Designing a minibinder against a QsdR family regulator

The target was a QsdR family transcriptional regulator from Actinomycetes, or possibly one domain of it. Its binding site was mostly helical, combining aromatic and aliphatic side chains with several arginines.

Target sequence: MHASADEIVPYAAGLIQARVRLDTSEIAASFGISRTTLFRRVGNREKLMGEALWWLAQGSLAHAQTRWDQHYGTVARNEAGRLRYLWILERYGIAIMRNPGFAWLLENDHLTAMRVLTDPKGSVRPRLIAAHLTLLSRDVSEAGLTPLVDLETLAFAVVRLADAIFYSDIMAGNTEQFPKMTLLLQQLVEGVVQTPRQVREAGPA

Starting minibinder, 80 residues: MPRFYFSDEVYQDLLARRAELLAEGDDESFELEHVEDLIFRHNFFKAAAERSGLPSFAAEMADRPYDAYLRERKRRARRR

The predicted pose of the binder on its target:
């Protein structure tokens, strides 16, 4: 068996979903390779955890996108006026909040999980910000919106706020605030992207 | 049998439950979204396993997210 990252990372993601603590010795044994070979392919435990969490996040974002397309087609806003990006973000957040593997990880390995999820140079945060930026930029372009700030800054802020909400509430065992926090994020984004650029840039002639 | 996704029995149970929830007209319920997420994860892991020939882990460990959903569903039913 050839044990590439394309095989090892989804396996680690499956272990997280099953609430199994990641053990690099046991993972290496499962693939019939040495711990040294495993390290060469995917890095240390924290790197592998981050790659696995990102792989799951990608899946959840892709799923939310697919469900939007199934319900509404390739449009930036649905009939109720909900922006596609915000609808996807809500569905993604629900998936995270209901993930028993993620909750288990924060309860049982919280210091490692926090480092992995918030590392500005790690596997998760930079890629998640980039994914948010991609989704947001598409909708801003397609809907003809004119943001008050650059979209990189907005995406960064949204990810940081969402992380703060999820970690605090999950660790406290309290997810009742999710609808209110989703509304706040929605209002933040809508407020930033609703102002026409032409009005703001034109000024007095 | 080694697998990286849910058993066929679990998967069919999720499909049946989704159909029940959709028939009730509560298409934005947290339970419907939970069931949809589990169905997606089954297909997502199944596609990954079929594409790359992944080793599997014990069947009962693979089904743990569904077992957690069942506990939540039963708890809600008792409160009603």

No experiment stands behind the structures or outcomes described here; all are computed predictions.

At the start, the binder's second helix supplied most of the interface. Its Phe40, Phe44, Phe45 and Ala48 covered the target surface around Trp55 and Gly59, while its Glu33 paired with target Arg67 and Arg91. Each candidate was made from the best design so far, called the working design, and compared with it.

1. D27P: probably a better binder. Asp27, in a binder loop, had no steady contact, while proline grazed target Arg67 and His71. The pose shifted, bringing hydrogen bonds from binder Glu33 and Asp37 to target His71 and His63, respectively, and a salt bridge from Asp37 to target Arg98. Binder Pro55 and Arg64 lost contacts. Proline may have helped by stiffening the loop, and the mutation was carried forward.

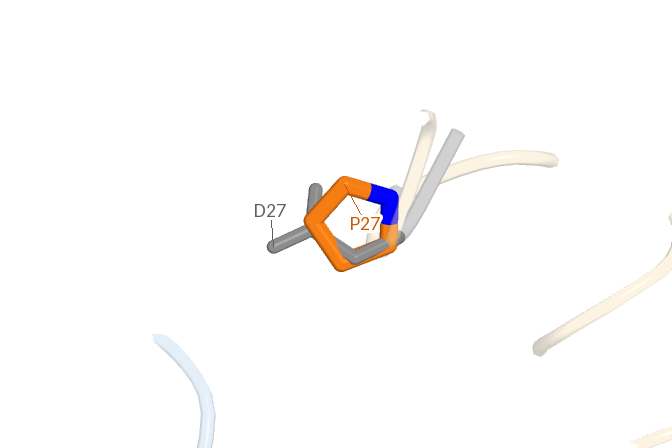
D27P, with the old binder laid onto the new pose and no target residue near enough to draw; close-ups show old side chains in gray, new ones in orange and target residues in blue. Dashes in these pictures mark polar contacts in a single prediction; the text follows the consensus of the predictions, so the two can differ.

2. Our model suggested that P65E hindered recognition of the target. Pro65, in the binder's third helix, had no regular partner, whereas glutamate lay against target Pro100, which could not balance its charge. Binder Glu28 gained a salt bridge to target Arg91, but contacts with target Tyr11 and Phe31 were lost, perhaps outweighing it. The working design stayed unchanged.

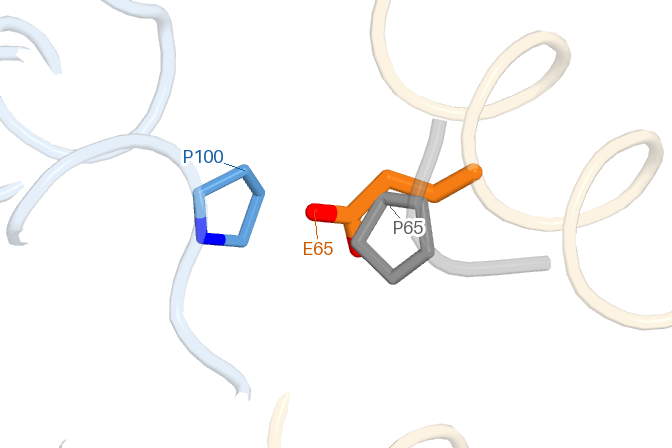
P65E beside target Pro100.

3. F40Q likely disfavored complex formation. Phe40, in the binder's second helix, had rested on target Gly59 and His63; with glutamine, the binder could not be placed reliably. Glycine leaves room on a helix for a flat ring, a space that a flexible, polar amide probably filled poorly.

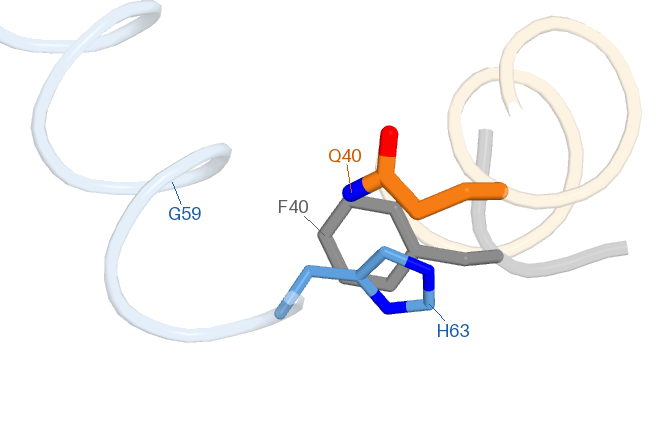
F40Q with target Gly59 and His63.

4. R64F: probably a neutral change. Arg64, in the binder's third helix, had touched the like-charged target Arg19, and phenylalanine met target Pro100 instead. Any relief from repulsion may have been offset as binder Ser52 and Met61 lost contact with target Phe31 and Arg19, respectively. The mutation was not kept.

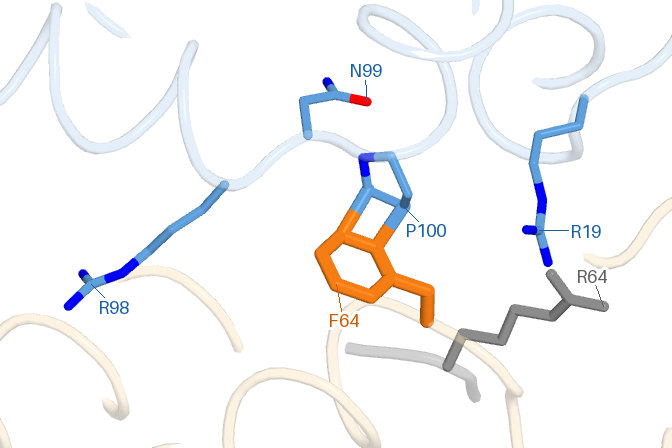
R64F with target Arg19, Arg98, Asn99 and Pro100.

5. Our model suggested that F40T severely hindered recognition. No dependable pose remained once the binder's ring was taken off target Gly59 and His63. Threonine is short, branched near the backbone and poorly suited to helices, so it may have cost both coverage and helix stability.

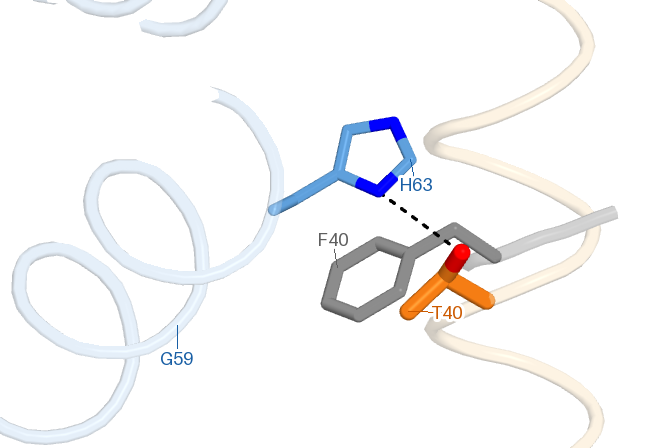
F40T with target Gly59 and His63.

6. A48K likely disfavored complex formation strongly. Ala48, in the binder's second helix, had sat against target Trp55, and the lysine candidate had no clear binding mode. A long, charged side chain probably could not fit where a methyl group had met the indole ring.

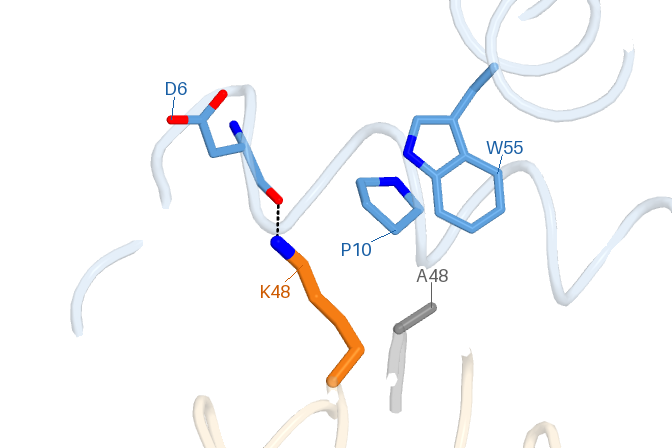
A48K with target Asp6, Pro10 and Trp55.

7. F45S: probably a much better binder. Phe45, in the binder's second helix, had contacted target Ala13, Gly14, Gln17, Trp55 and Leu56; serine simply hydrogen-bonded to Gln17. The pose shifted, setting binder Pro27 against target His71 and Tyr72 and letting binder Glu28 hydrogen-bond to target Trp87. Binder Phe4 lost its contacts, and Glu33 its bond to target His71. Removing the ring may have let the helix settle better, since binder Phe44 now covered much of the vacated patch. This became the working design.

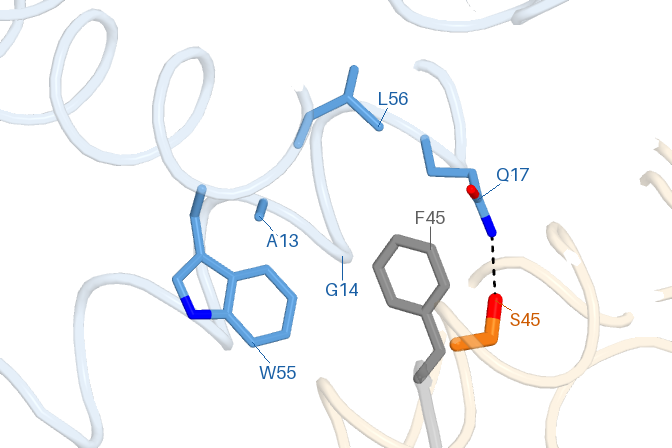
F45S with target Ala13, Gly14, Gln17, Trp55 and Leu56.

8. Our model suggested that D37K greatly hindered recognition. Asp37, in the binder's second helix, had lain against target Arg98, and lysine left the pose uncertain. Reversing the charge beside this arginine plausibly introduced repulsion.

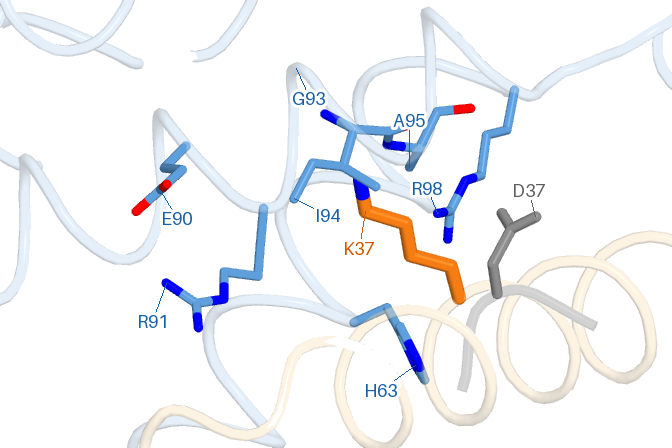
D37K laid onto the earlier design's pose, with target residues including His63, Arg91, Ile94 and Arg98.

9. S52H likely worked strongly against complex formation. Ser52, late in the binder's second helix, had nestled against target Tyr11. Histidine yielded no trustworthy complex, possibly because its ring was too bulky for such a close approach.

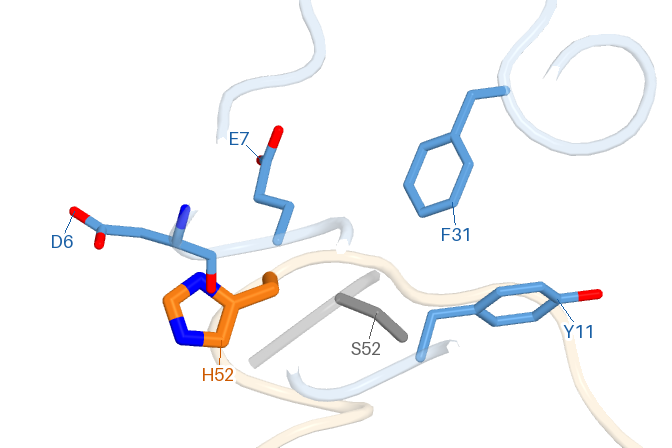
S52H with target Asp6, Glu7, Tyr11 and Phe31.

10. E33D with F44L: probably a much worse binder. Both positions lay in the binder's second helix. The shorter Asp33 kept the salt bridges to target Arg67 and Arg91 but lost its packing against Arg91. Binder Leu44 retained target Ala13 and Trp55 and added Gly14, but no longer reached Gln17 or Leu56. In the shifted pose, binder Phe30 gained contacts while Arg41, Ala48 and Arg51 lost some. Reduced reach may have mattered, but neither mutation was tested alone.

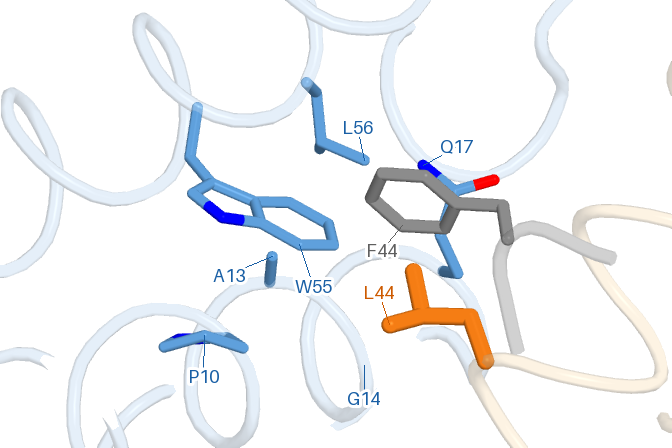
F44L with target Pro10, Ala13, Gly14, Gln17, Trp55 and Leu56.

11. Our model suggested that M61E sharply hindered recognition. In the binder's third helix, methionine and glutamate alike only brushed target Ala18 and Arg19, and no salt bridge formed. These local contacts did not explain the result. Elsewhere, despite some gains, binder Arg41, Ala48 and Phe57 lost interactions with target Gln17, Trp55 and Leu15, respectively.

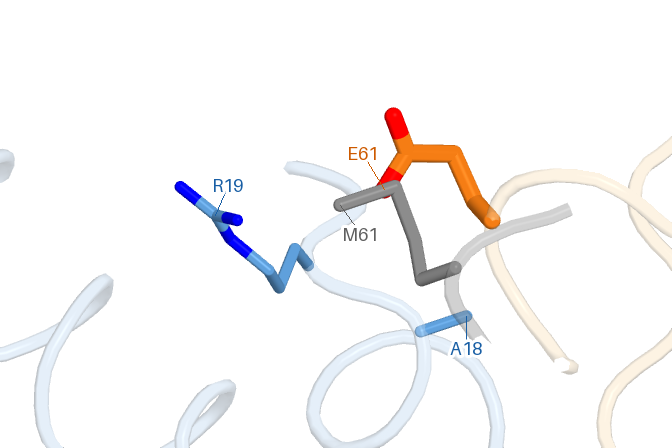
M61E with target Ala18 and Arg19.

12. F40A likely made complex formation far less favorable. Binder Phe40 by now spanned target Leu56, Gly59, Ser60 and His63, and alanine gave no reliable pose. Together with glutamine and threonine, this suggested that the site needed a large nonpolar surface, and that a helix-friendly residue was not enough.

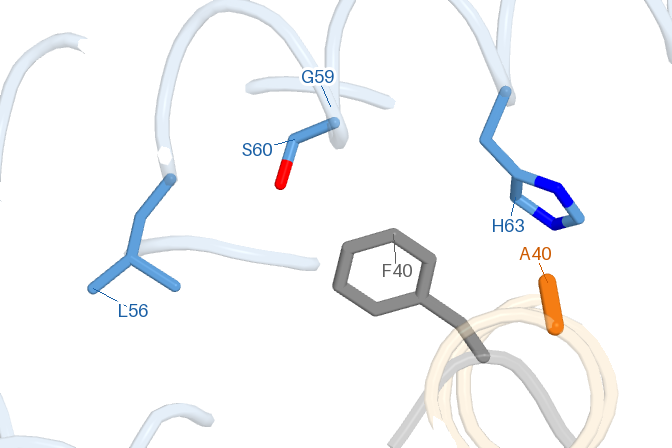
F40A with target Leu56, Gly59, Ser60 and His63.

13. P55L: probably a far poorer binder. Pro55, in the loop after the binder's second helix, had only skimmed target Tyr11, yet leucine left the complex ill-defined. So light a contact explained little; proline may instead have held the loop in shape.

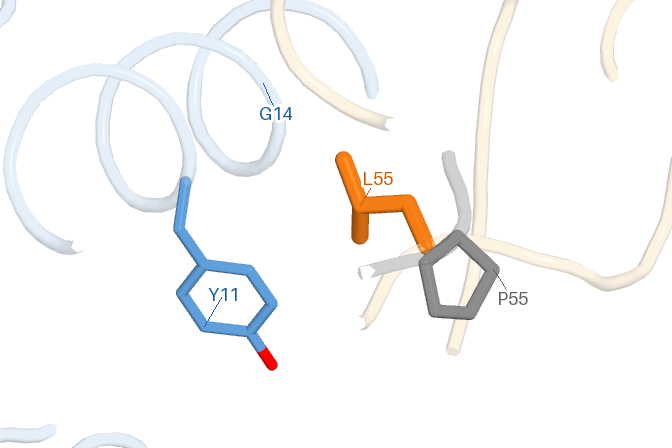
P55L with target Tyr11 and Gly14.

14. Our model suggested that L54W badly impaired recognition. In the same binder loop, Leu54 had fitted among target Tyr11, Ser30 and Phe31. No convincing arrangement emerged with tryptophan, which is also hydrophobic but was probably too large.

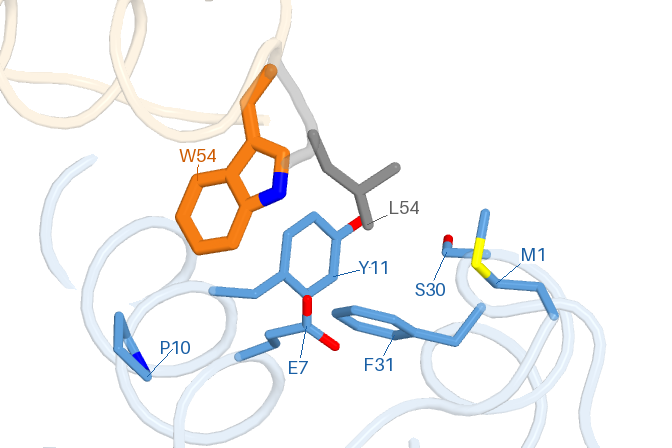
L54W with target residues including Tyr11, Ser30 and Phe31.

15. R41L likely disfavored complex formation by a wide margin. Arg41, in the binder's second helix, had made backbone-mediated hydrogen bonds with target Gln17 and Arg98 and leaned on target Pro100. The leucine candidate could not be positioned with confidence, perhaps because it lacked arginine's reach and side-chain hydrogen-bond donors.

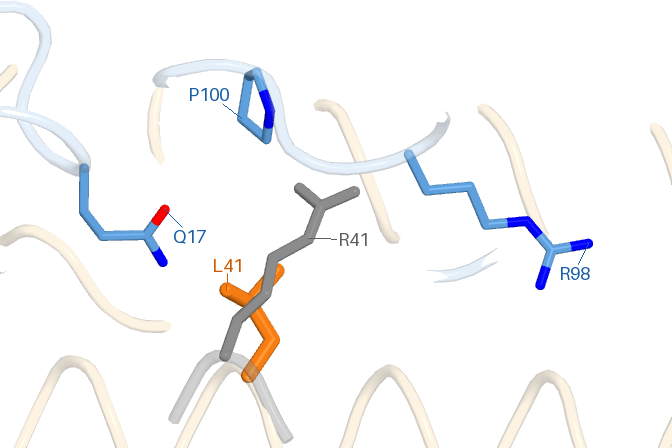
R41L with target Gln17, Arg98 and Pro100.

16. P27A with F44D: probably a much weaker binder. Binder Pro27 had met target His71 and Tyr72, and binder Phe44 had covered target Ala13, Gln17, Trp55 and Leu56. The new candidate had no well-defined pose. Burying a charge in that largely nonpolar patch and loosening the loop were both plausible costs, but they could not be separated.

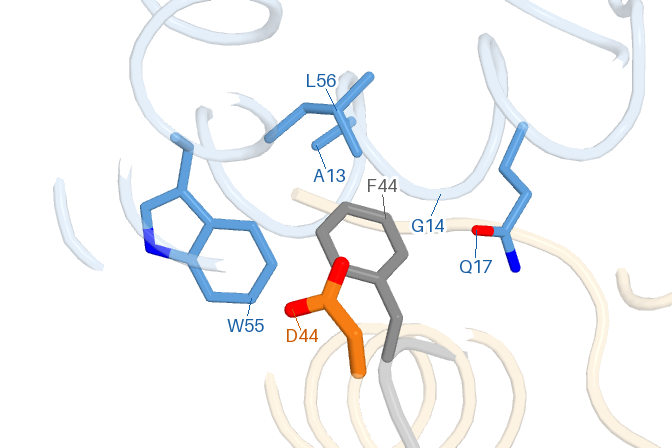
F44D laid onto the earlier design's pose, with target Ala13, Gly14, Gln17, Trp55 and Leu56.

17. Our model suggested that R51A with P65E enhanced recognition. Ala51, in the binder's second helix, kept arginine's contact with target Pro10, while binder Glu65 formed a salt bridge to target Arg19 where proline had no steady partner. Binder Tyr5 and Arg41 also gained packing against target Gln17, and binder Glu36 a hydrogen bond to target His63. P65E alone had been unfavorable in candidate 2, so the difference may have reflected R51A, the pose adopted after F45S, or both. Both mutations were carried forward.

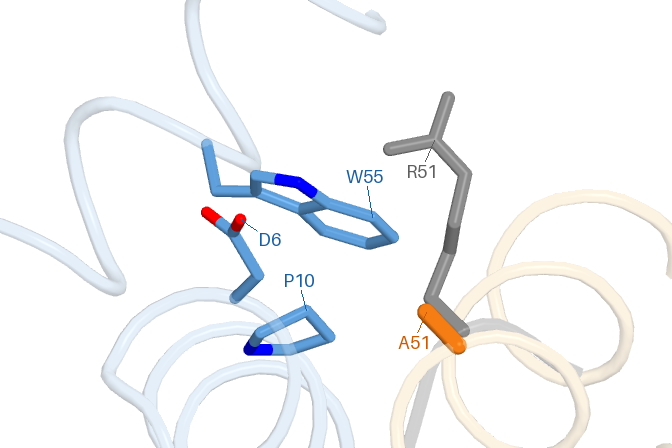
R51A with target Asp6, Pro10 and Trp55.

18. L22S likely left complex formation essentially unaffected. In the binder's first helix, both leucine and serine made only glancing contact with target His71, suggesting a peripheral position. The mutation was not kept.

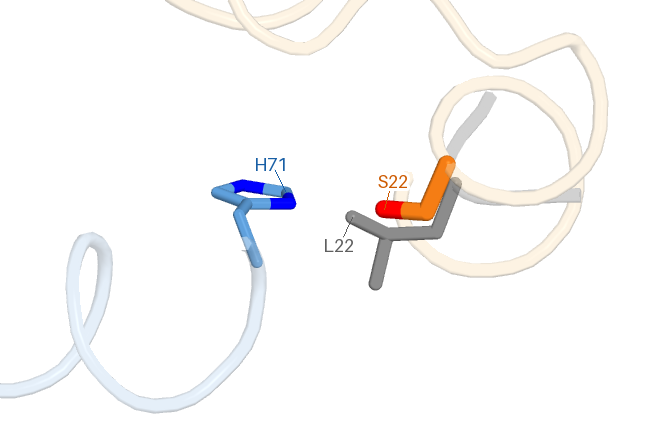
L22S beside target His71.

The best design overall was candidate 17, carrying D27P, F45S, R51A and P65E. It was predicted to bind far better than the start, and its interface was modelled with confidence.

Final sequence: MPRFYFSDEVYQDLLARRAELLAEGDPESFELEHVEDLIFRHNFSKAAAEASGLPSFAAEMADREYDAYLRERKRRARRR

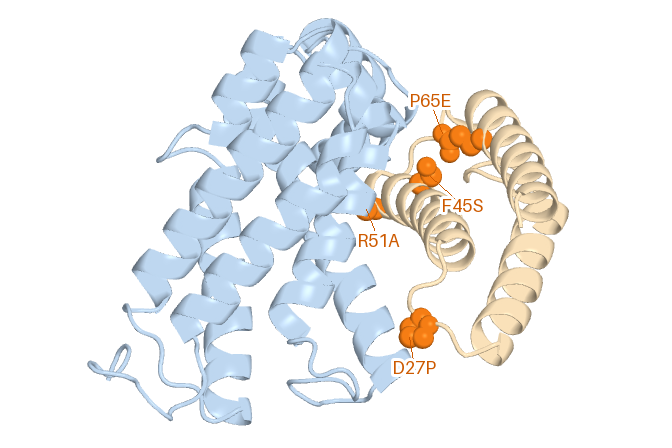
The final complex, with the target pale blue, the binder pale orange and side chains that differ from the start as orange spheres.

For this target, the predictions favored an interface built on the binder's second helix. Aromatic Phe40 lay over target Gly59 and His63, and binder Phe44, never mutated alone, over target Trp55 and Leu56. Around these rings, the binder was best served by small side chains at 45, 48 and 52 and a long hydrogen-bond donor at 41. Its loops fared best with prolines at 27 and 55 and a medium-sized hydrophobic residue at 54.

The favored design also met the target's arginines with acids: binder Glu28, Glu33 and Glu36 near target Arg67 and Arg91, binder Asp37 beside target Arg98 and, in the final context, binder Glu65 opposite target Arg19. The predictions argued against shrinking binder Phe40, adding bulk at 48, 52 or 54, placing a positive charge at 37, or replacing Met61 with an acid.